# Reading a minibinder's interface with a prolyl isomerase

The surface that our binder covered was a patch of aromatic and aliphatic side chains, bordered by arginines, lysines and a proline-rich loop. It belonged to a peptidyl-prolyl cis-trans isomerase from Planctomycetota.

Here was the target: MTKFLLFTLMFCLVSMVSPDNTSAEDEKPILKPGPADSQEKEAPGSIDEDASAEFKKTESGLKYRILRKSDKAKPKATDKVQVHYKGWLDNKTIFDSSYRRGQKIAFPLNRVIPGWTEGMQLVGEGGMIELEIPSKIGYGPRGAPPTIPGNATLHFIVELFEIQ

And here was the starting minibinder, 91 residues long: QNFEDYDYLKVQLEVLENPESYDALEMLAMFDNPPLENYSLEEIEEVKEKILDQFEELIDEGDEDERDFFEQVKEQFEKAYEERKEKEEEQ

Every structure and every verdict on binding was computed, not measured. At each step, a script made substitutions in the best design so far, which I'll call the parent.

## 1. p.Phe3Leu

Binder Phe3, in the opening loop, had no lasting target contact. According to the structural model, p.Phe3Leu left binding essentially unaffected, so the parent stayed. Leucine rested against target Pro146, apparently adding little by itself.

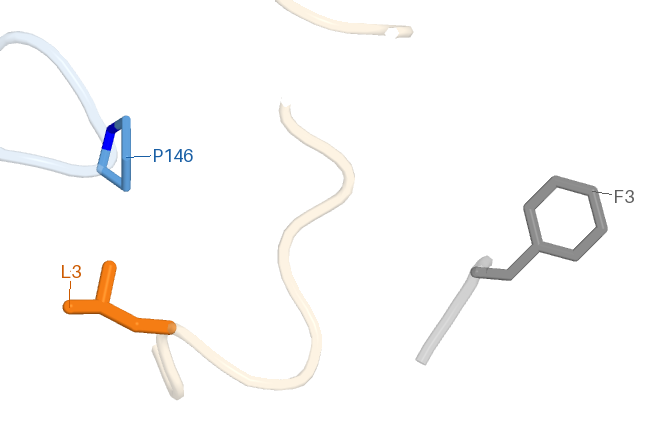
Here is p.Phe3Leu beside target Pro146, with the old side chain gray, the new orange and the target's residues blue. These views use one predicted model apiece and draw its polar contacts as dashes; a bond that most other predictions lack is treated as absent in the text.

## 2. p.Asp23Leu

Binder Asp23, just before helix 2, lay against target Val112 and hydrogen-bonded to Tyr139. Where p.Asp23Leu was made, predicted affinity fell steeply. The variant could not be placed reliably, perhaps because leucine's side chain could not supply that hydrogen bond.

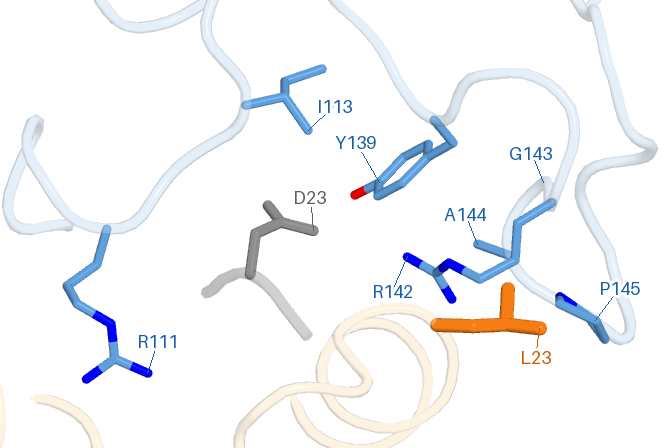
Overlaid on the parent's pose, p.Asp23Leu appears with target Arg111, Ile113 and Tyr139.

## 3. p.Phe3Leu, p.Tyr8Trp, p.Gln76Met

Binder Phe3 and Tyr8, in helix 1, lacked stable target partners; Gln76, in helix 4, leaned on target Arg101. Given these substitutions, the variant was expected to surpass the parent in binding, and replaced it. Leu3 met target Pro146, Trp8 covered Pro146 and Thr147, and Met76 kept Arg101. Aromatic rings stack well on proline, so tryptophan plausibly helped, though it was never tested alone.

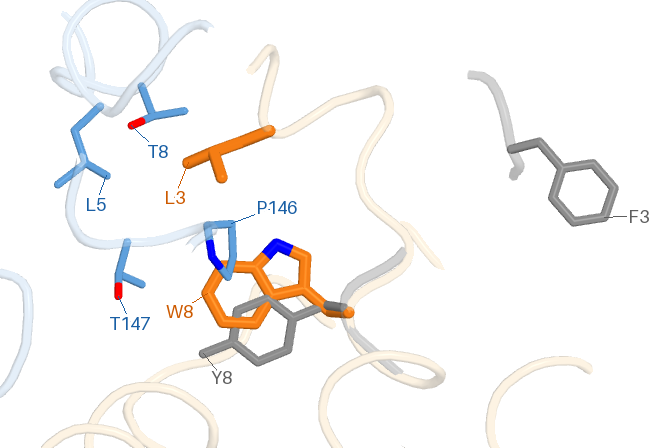
We see p.Phe3Leu and p.Tyr8Trp with target Pro146 and Thr147.

## 4. p.Asn33Ser, p.Glu75Asp

Binder loop residue Asn33 hydrogen-bonded to target Gln39, while Glu75, in helix 4, grazed target Gln103. The structural model showed binding much the same, and the parent remained. Neither replacement held a target contact, suggesting that these polar interactions were dispensable.

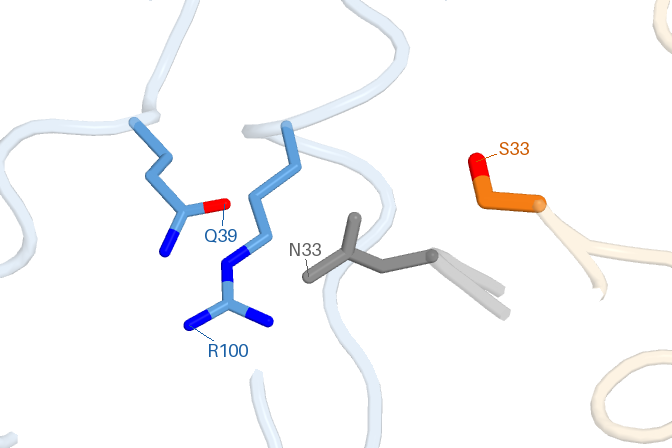
This is p.Asn33Ser with target Gln39 and Arg100.

## 5. p.Asp23Arg, p.Leu28Ser, p.Asn33Phe

Binder Asp23 hydrogen-bonded to target Tyr139 and the Ile113 backbone, and Asn33 to target Gln39. Leu28, in binder helix 2, nestled against target Tyr85, Ile105 and Phe107. Where these substitutions were made, computed affinity dropped sharply. No dependable pose emerged. Losing Asp23 again was a likely contributor, but the effects could not be separated.

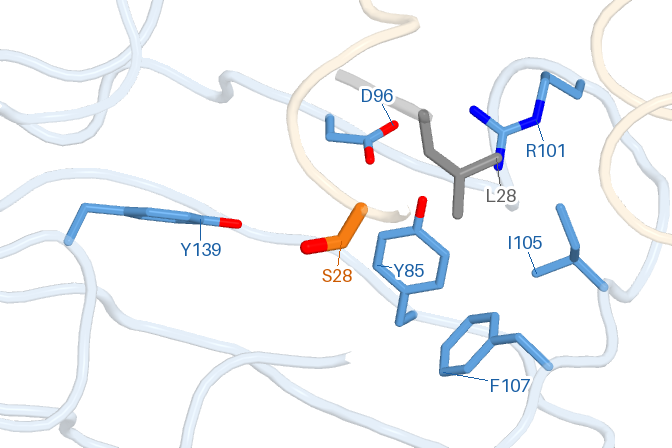
Overlaid on the parent's pose, p.Leu28Ser appears with target Tyr85, Ile105 and Phe107.

## 6. p.Pro19Trp

Pro19, in a binder loop, only brushed target Arg111. Given p.Pro19Trp, the variant was expected to roughly equal the parent in binding, and was not kept. Tryptophan lay against that arginine, often a favorable pairing, but perhaps too peripheral here to matter.

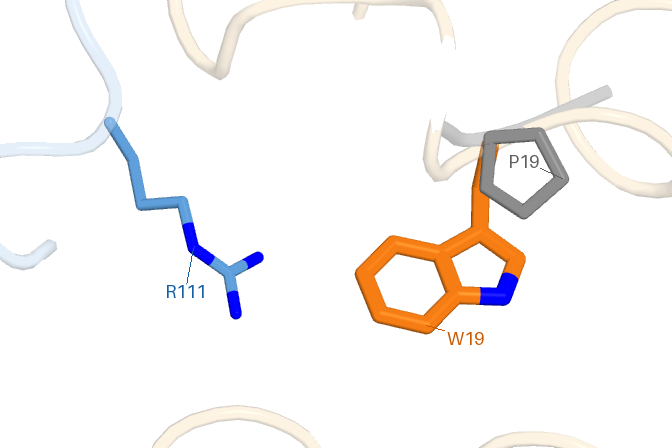
Here is p.Pro19Trp beside target Arg111.

## 7. p.Tyr6Phe, p.Trp8Ser, p.Asp32Glu

Binder loop residue Tyr6 rested on target Pro145 and Pro146, and Trp8 on target Pro146 and Thr147. Asp32, in binder helix 2, formed salt bridges with target Arg100 and Arg101 and bonded to the Ser97 backbone. According to the structural model, these substitutions decreased binding. Phe6 and Ser8 disengaged, while Glu32 kept target Arg101 but lost Arg100 and Ser97. Either region could have been responsible.

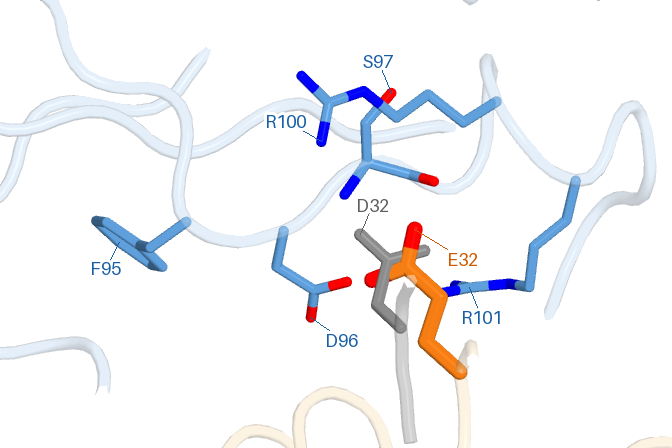
We see p.Asp32Glu among target Asp96, Ser97, Arg100 and Arg101.

## 8. p.Ala24Pro, p.Met76Gln

Ala24, at the start of binder helix 2, touched target Phe107 and shared a backbone hydrogen bond with Arg111. Binder Met76 leaned on target Arg101. Where both substitutions were made, predicted affinity climbed, giving a new parent. Pro24 kept target Phe107 without that bond, and the restored Gln76 still met Arg101. Proline may have steadied the helix's first turn, but the contacts did not clearly explain the gain, and neither substitution was isolated.

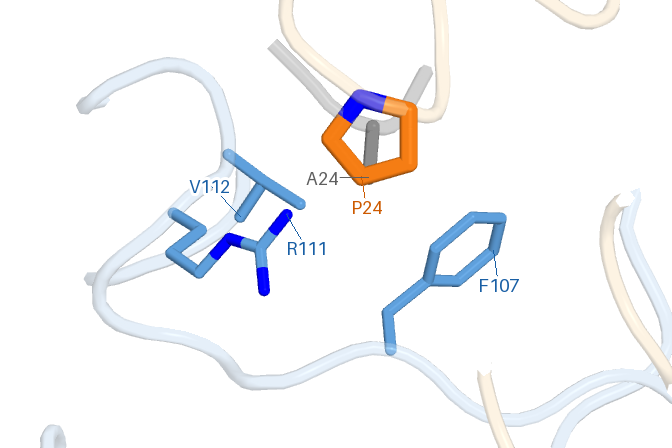
This is p.Ala24Pro with target Phe107, Arg111 and Val112.

## 9. p.Glu26Lys, p.Asn33Lys

Glu26, in binder helix 2, lay against target Tyr139 and Ala144; binder Asn33 bonded to target Gln39. Given both lysines, the variant was expected to fall far short of the parent in binding. Lys26 kept those contacts, Lys33 lost the bond, and the pose shifted, costing binder Leu3 and Tyr6 contacts with the target's prolines. Nearby target arginines may have repelled the added positive charge.

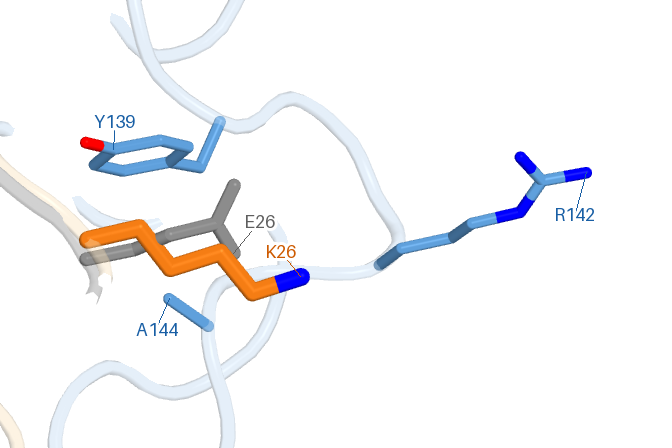
Here is p.Glu26Lys with target Tyr139, Arg142 and Ala144.

## 10. p.Met30Val, p.Phe69Trp

Met30, in binder helix 2, touched target Ala144, and Phe69, in helix 4, touched target Ile105. In the structural model, this pair weakened binding. Val30 skimmed target Pro146 and Thr147, while Trp69 reached both Ile105 and Phe107. Those contacts offered no obvious explanation.

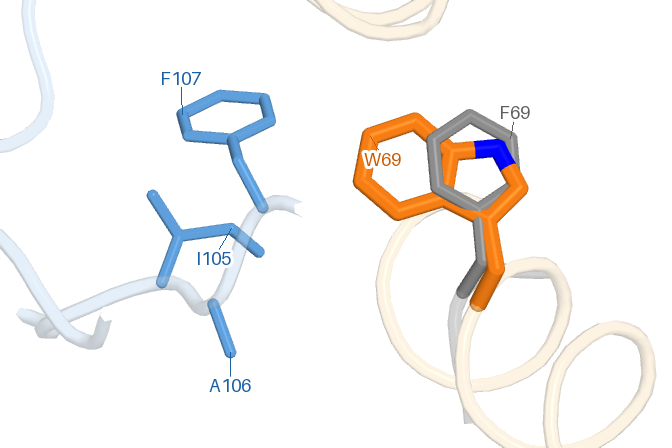
We see p.Phe69Trp beside target Ile105, Ala106 and Phe107.

## 11. p.Leu25Pro, p.Ala29Phe

In binder helix 2, Leu25 sat among target Tyr85, Phe107, Val112 and Trp116, while Ala29 grazed target Phe95, Asp96 and Thr147. Where these substitutions were made, modelled affinity plunged. The binder found no convincing placement. Proline could have distorted the helix and vacated the hydrophobic pocket, and phenylalanine could have added crowding.

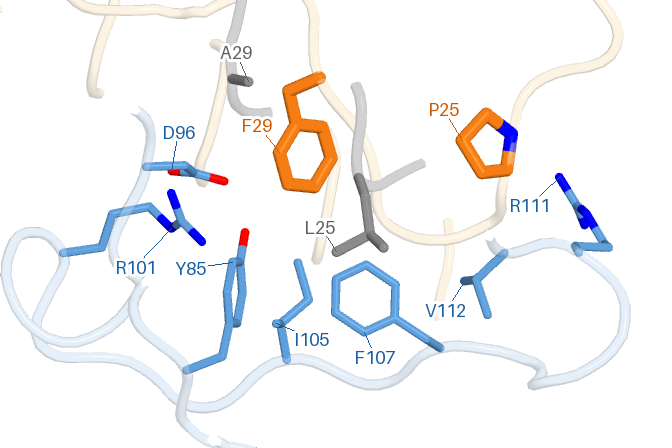
Overlaid on the parent's pose, p.Leu25Pro and p.Ala29Phe appear with target Tyr85, Asp96, Phe107 and Val112.

## 12. p.Ala29Tyr, p.Met30Tyr, p.Asn33His

Binder Ala29 made only those glancing contacts, Met30 touched target Ala144, and Asn33 bonded to target Gln39. Given these substitutions, the variant was expected to bind far more weakly than the parent. Both tyrosines hydrogen-bonded to the target's proline-rich loop, yet binder Leu3, Trp8 and Val11 lost contacts there, and His33 merely brushed Gln39. The larger rings may have displaced better packing.

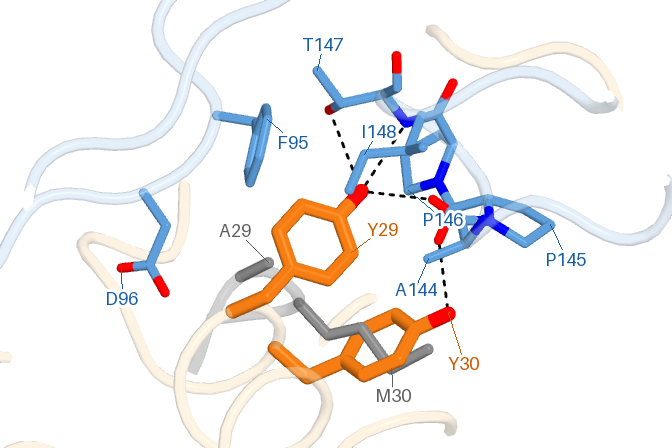
Here are p.Ala29Tyr and p.Met30Tyr with target Phe95, Asp96 and Ala144 through Ile148.

## 13. p.Leu28Lys, p.Asp68Tyr, p.Gln72Ile

Binder Leu28 rested on target Ile105 and Phe107. In helix 4, Asp68 had no regular target partner, and Gln72 touched target Gln103 and Ile105. According to the structural model, the substitutions reduced binding. Lys28 paired with target Asp96, Tyr68 bonded to the target's Lys104 backbone, and Ile72 kept Ile105. The cost of burying charge, or packing lost along the proline-rich loop, may have outweighed the new bonds.

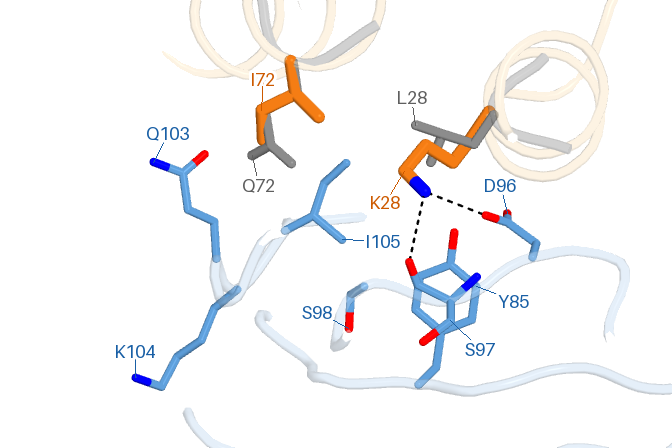
We see p.Leu28Lys and p.Gln72Ile with target Asp96, Gln103 and Ile105.

## 14. p.Met30Val

Binder Met30 still lay against target Ala144. Where p.Met30Val was made alone, predicted affinity rose, and this became the parent. Val30 settled on target Pro146, and binder Ala29 on target Thr147, suggesting that a compact side chain fitted this loop better. That pointed to p.Phe69Trp as the liability in step 10, at least alongside valine.

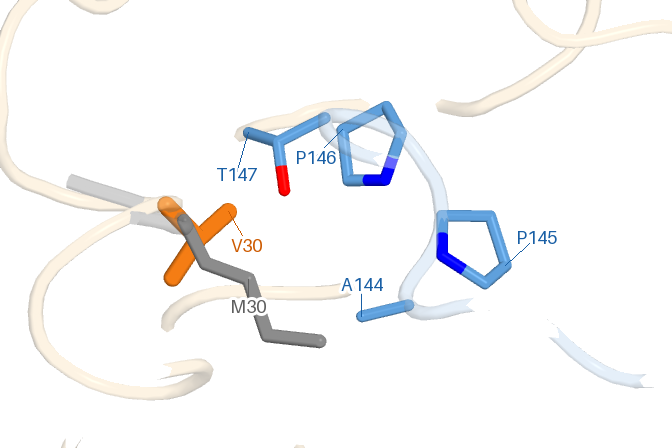
This is p.Met30Val with target Ala144 through Thr147.

## 15. p.Leu28Ser

Binder Leu28 bore against target Ile105 and Phe107. Given p.Leu28Ser, the variant was expected to bind about as well as the parent, which stayed. Serine hydrogen-bonded to target Tyr85 and Asp96, possibly compensating for the lost packing. It was therefore an unlikely culprit in step 5.

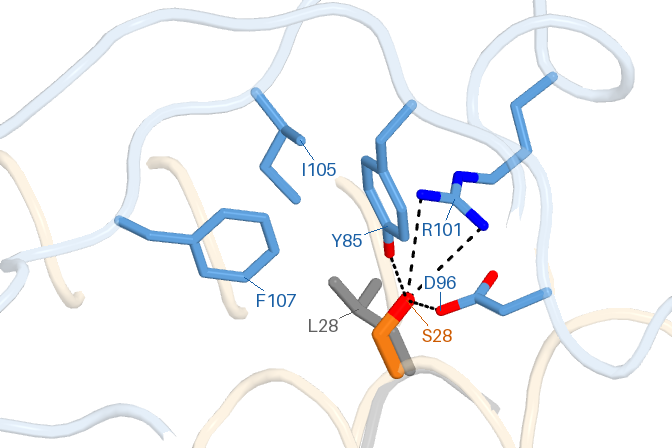
Here is p.Leu28Ser among target Tyr85, Asp96, Ile105 and Phe107.

## 16. p.Lys79Leu

Lys79, in binder helix 4, sat near another positive charge, target Lys41. The structural model left binding about the same, so p.Lys79Leu was not retained. Leucine scarcely reached Lys41; any repulsion between the flexible lysines had probably been weak.

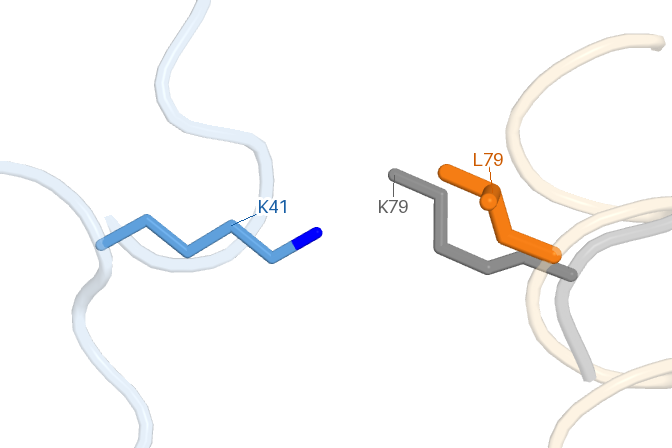
We see p.Lys79Leu beside target Lys41.

## 17. p.Leu28Ile, p.Val30Asp, p.Asp32Ser

Binder Leu28 touched target Ile105 and Phe107, Val30 touched target Pro146, and Asp32 paired with target Arg100 and Arg101. Where these substitutions were made, computed affinity fell a long way. No trustworthy pose resulted. Putting charge against proline and removing the salt bridges were both plausible causes.

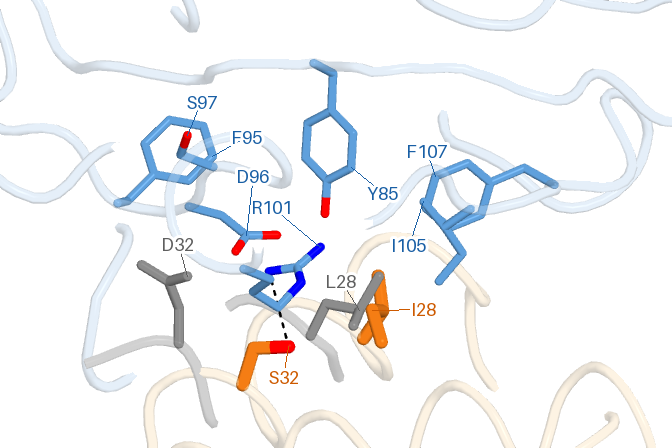
Here are p.Leu28Ile and p.Asp32Ser with target Asp96, Arg101, Ile105 and Phe107.

## What the predictions favored

The best design came from step 14: QNLEDYDWLKVQLEVLENPESYDPLEMLAVFDNPPLENYSLEEIEEVKEKILDQFEELIDEGDEDERDFFEQVKEQFEKAYEERKEKEEEQ

It carried p.Phe3Leu, p.Tyr8Trp, p.Ala24Pro and p.Met30Val, and was predicted to bind far better than the start, with a confidently modelled interface.

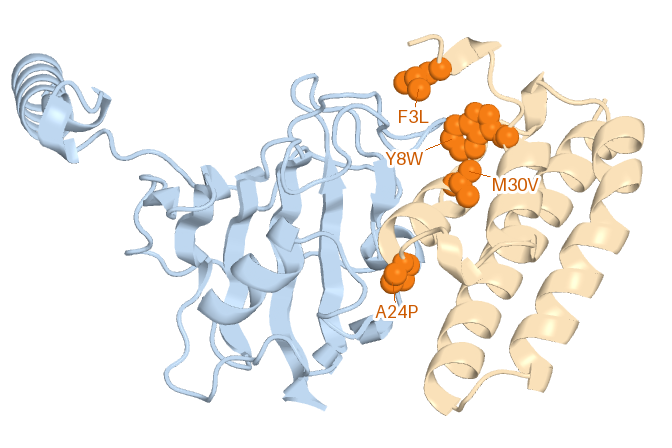
The whole final complex shows the target pale blue, the binder pale orange and side chains differing from the start as orange spheres.

So what did this target want? The predictions favored a binder whose helix 2 set Pro24 on target Phe107 and hydrophobic Leu25 in the aromatic pocket. Around these, they favored acidic side chains: Asp23 bonding to target Tyr139, Glu26 pairing with target Arg142, and Asp32 with target Arg100 and Arg101.

Against the proline-rich loop, they favored nonpolar and aromatic cover from binder Leu3, Tyr6, Trp8 and Val11, with small Ala29 and compact Val30 alongside. Binder position 28 accepted leucine or serine, and the substitutions at 19 and 79 mattered little.

The clearest thing to avoid was trading binder Asp23 for a hydrophobic residue such as leucine. Combined substitutions also cautioned against lysines at 26, 28 and 33, proline at 25, large rings at 29 and 30, tryptophan at 69, and moving the negative charge from 32 to 30. Above all, the predictions favored preserving the packing on the proline-rich loop over adding hydrogen bonds at its expense.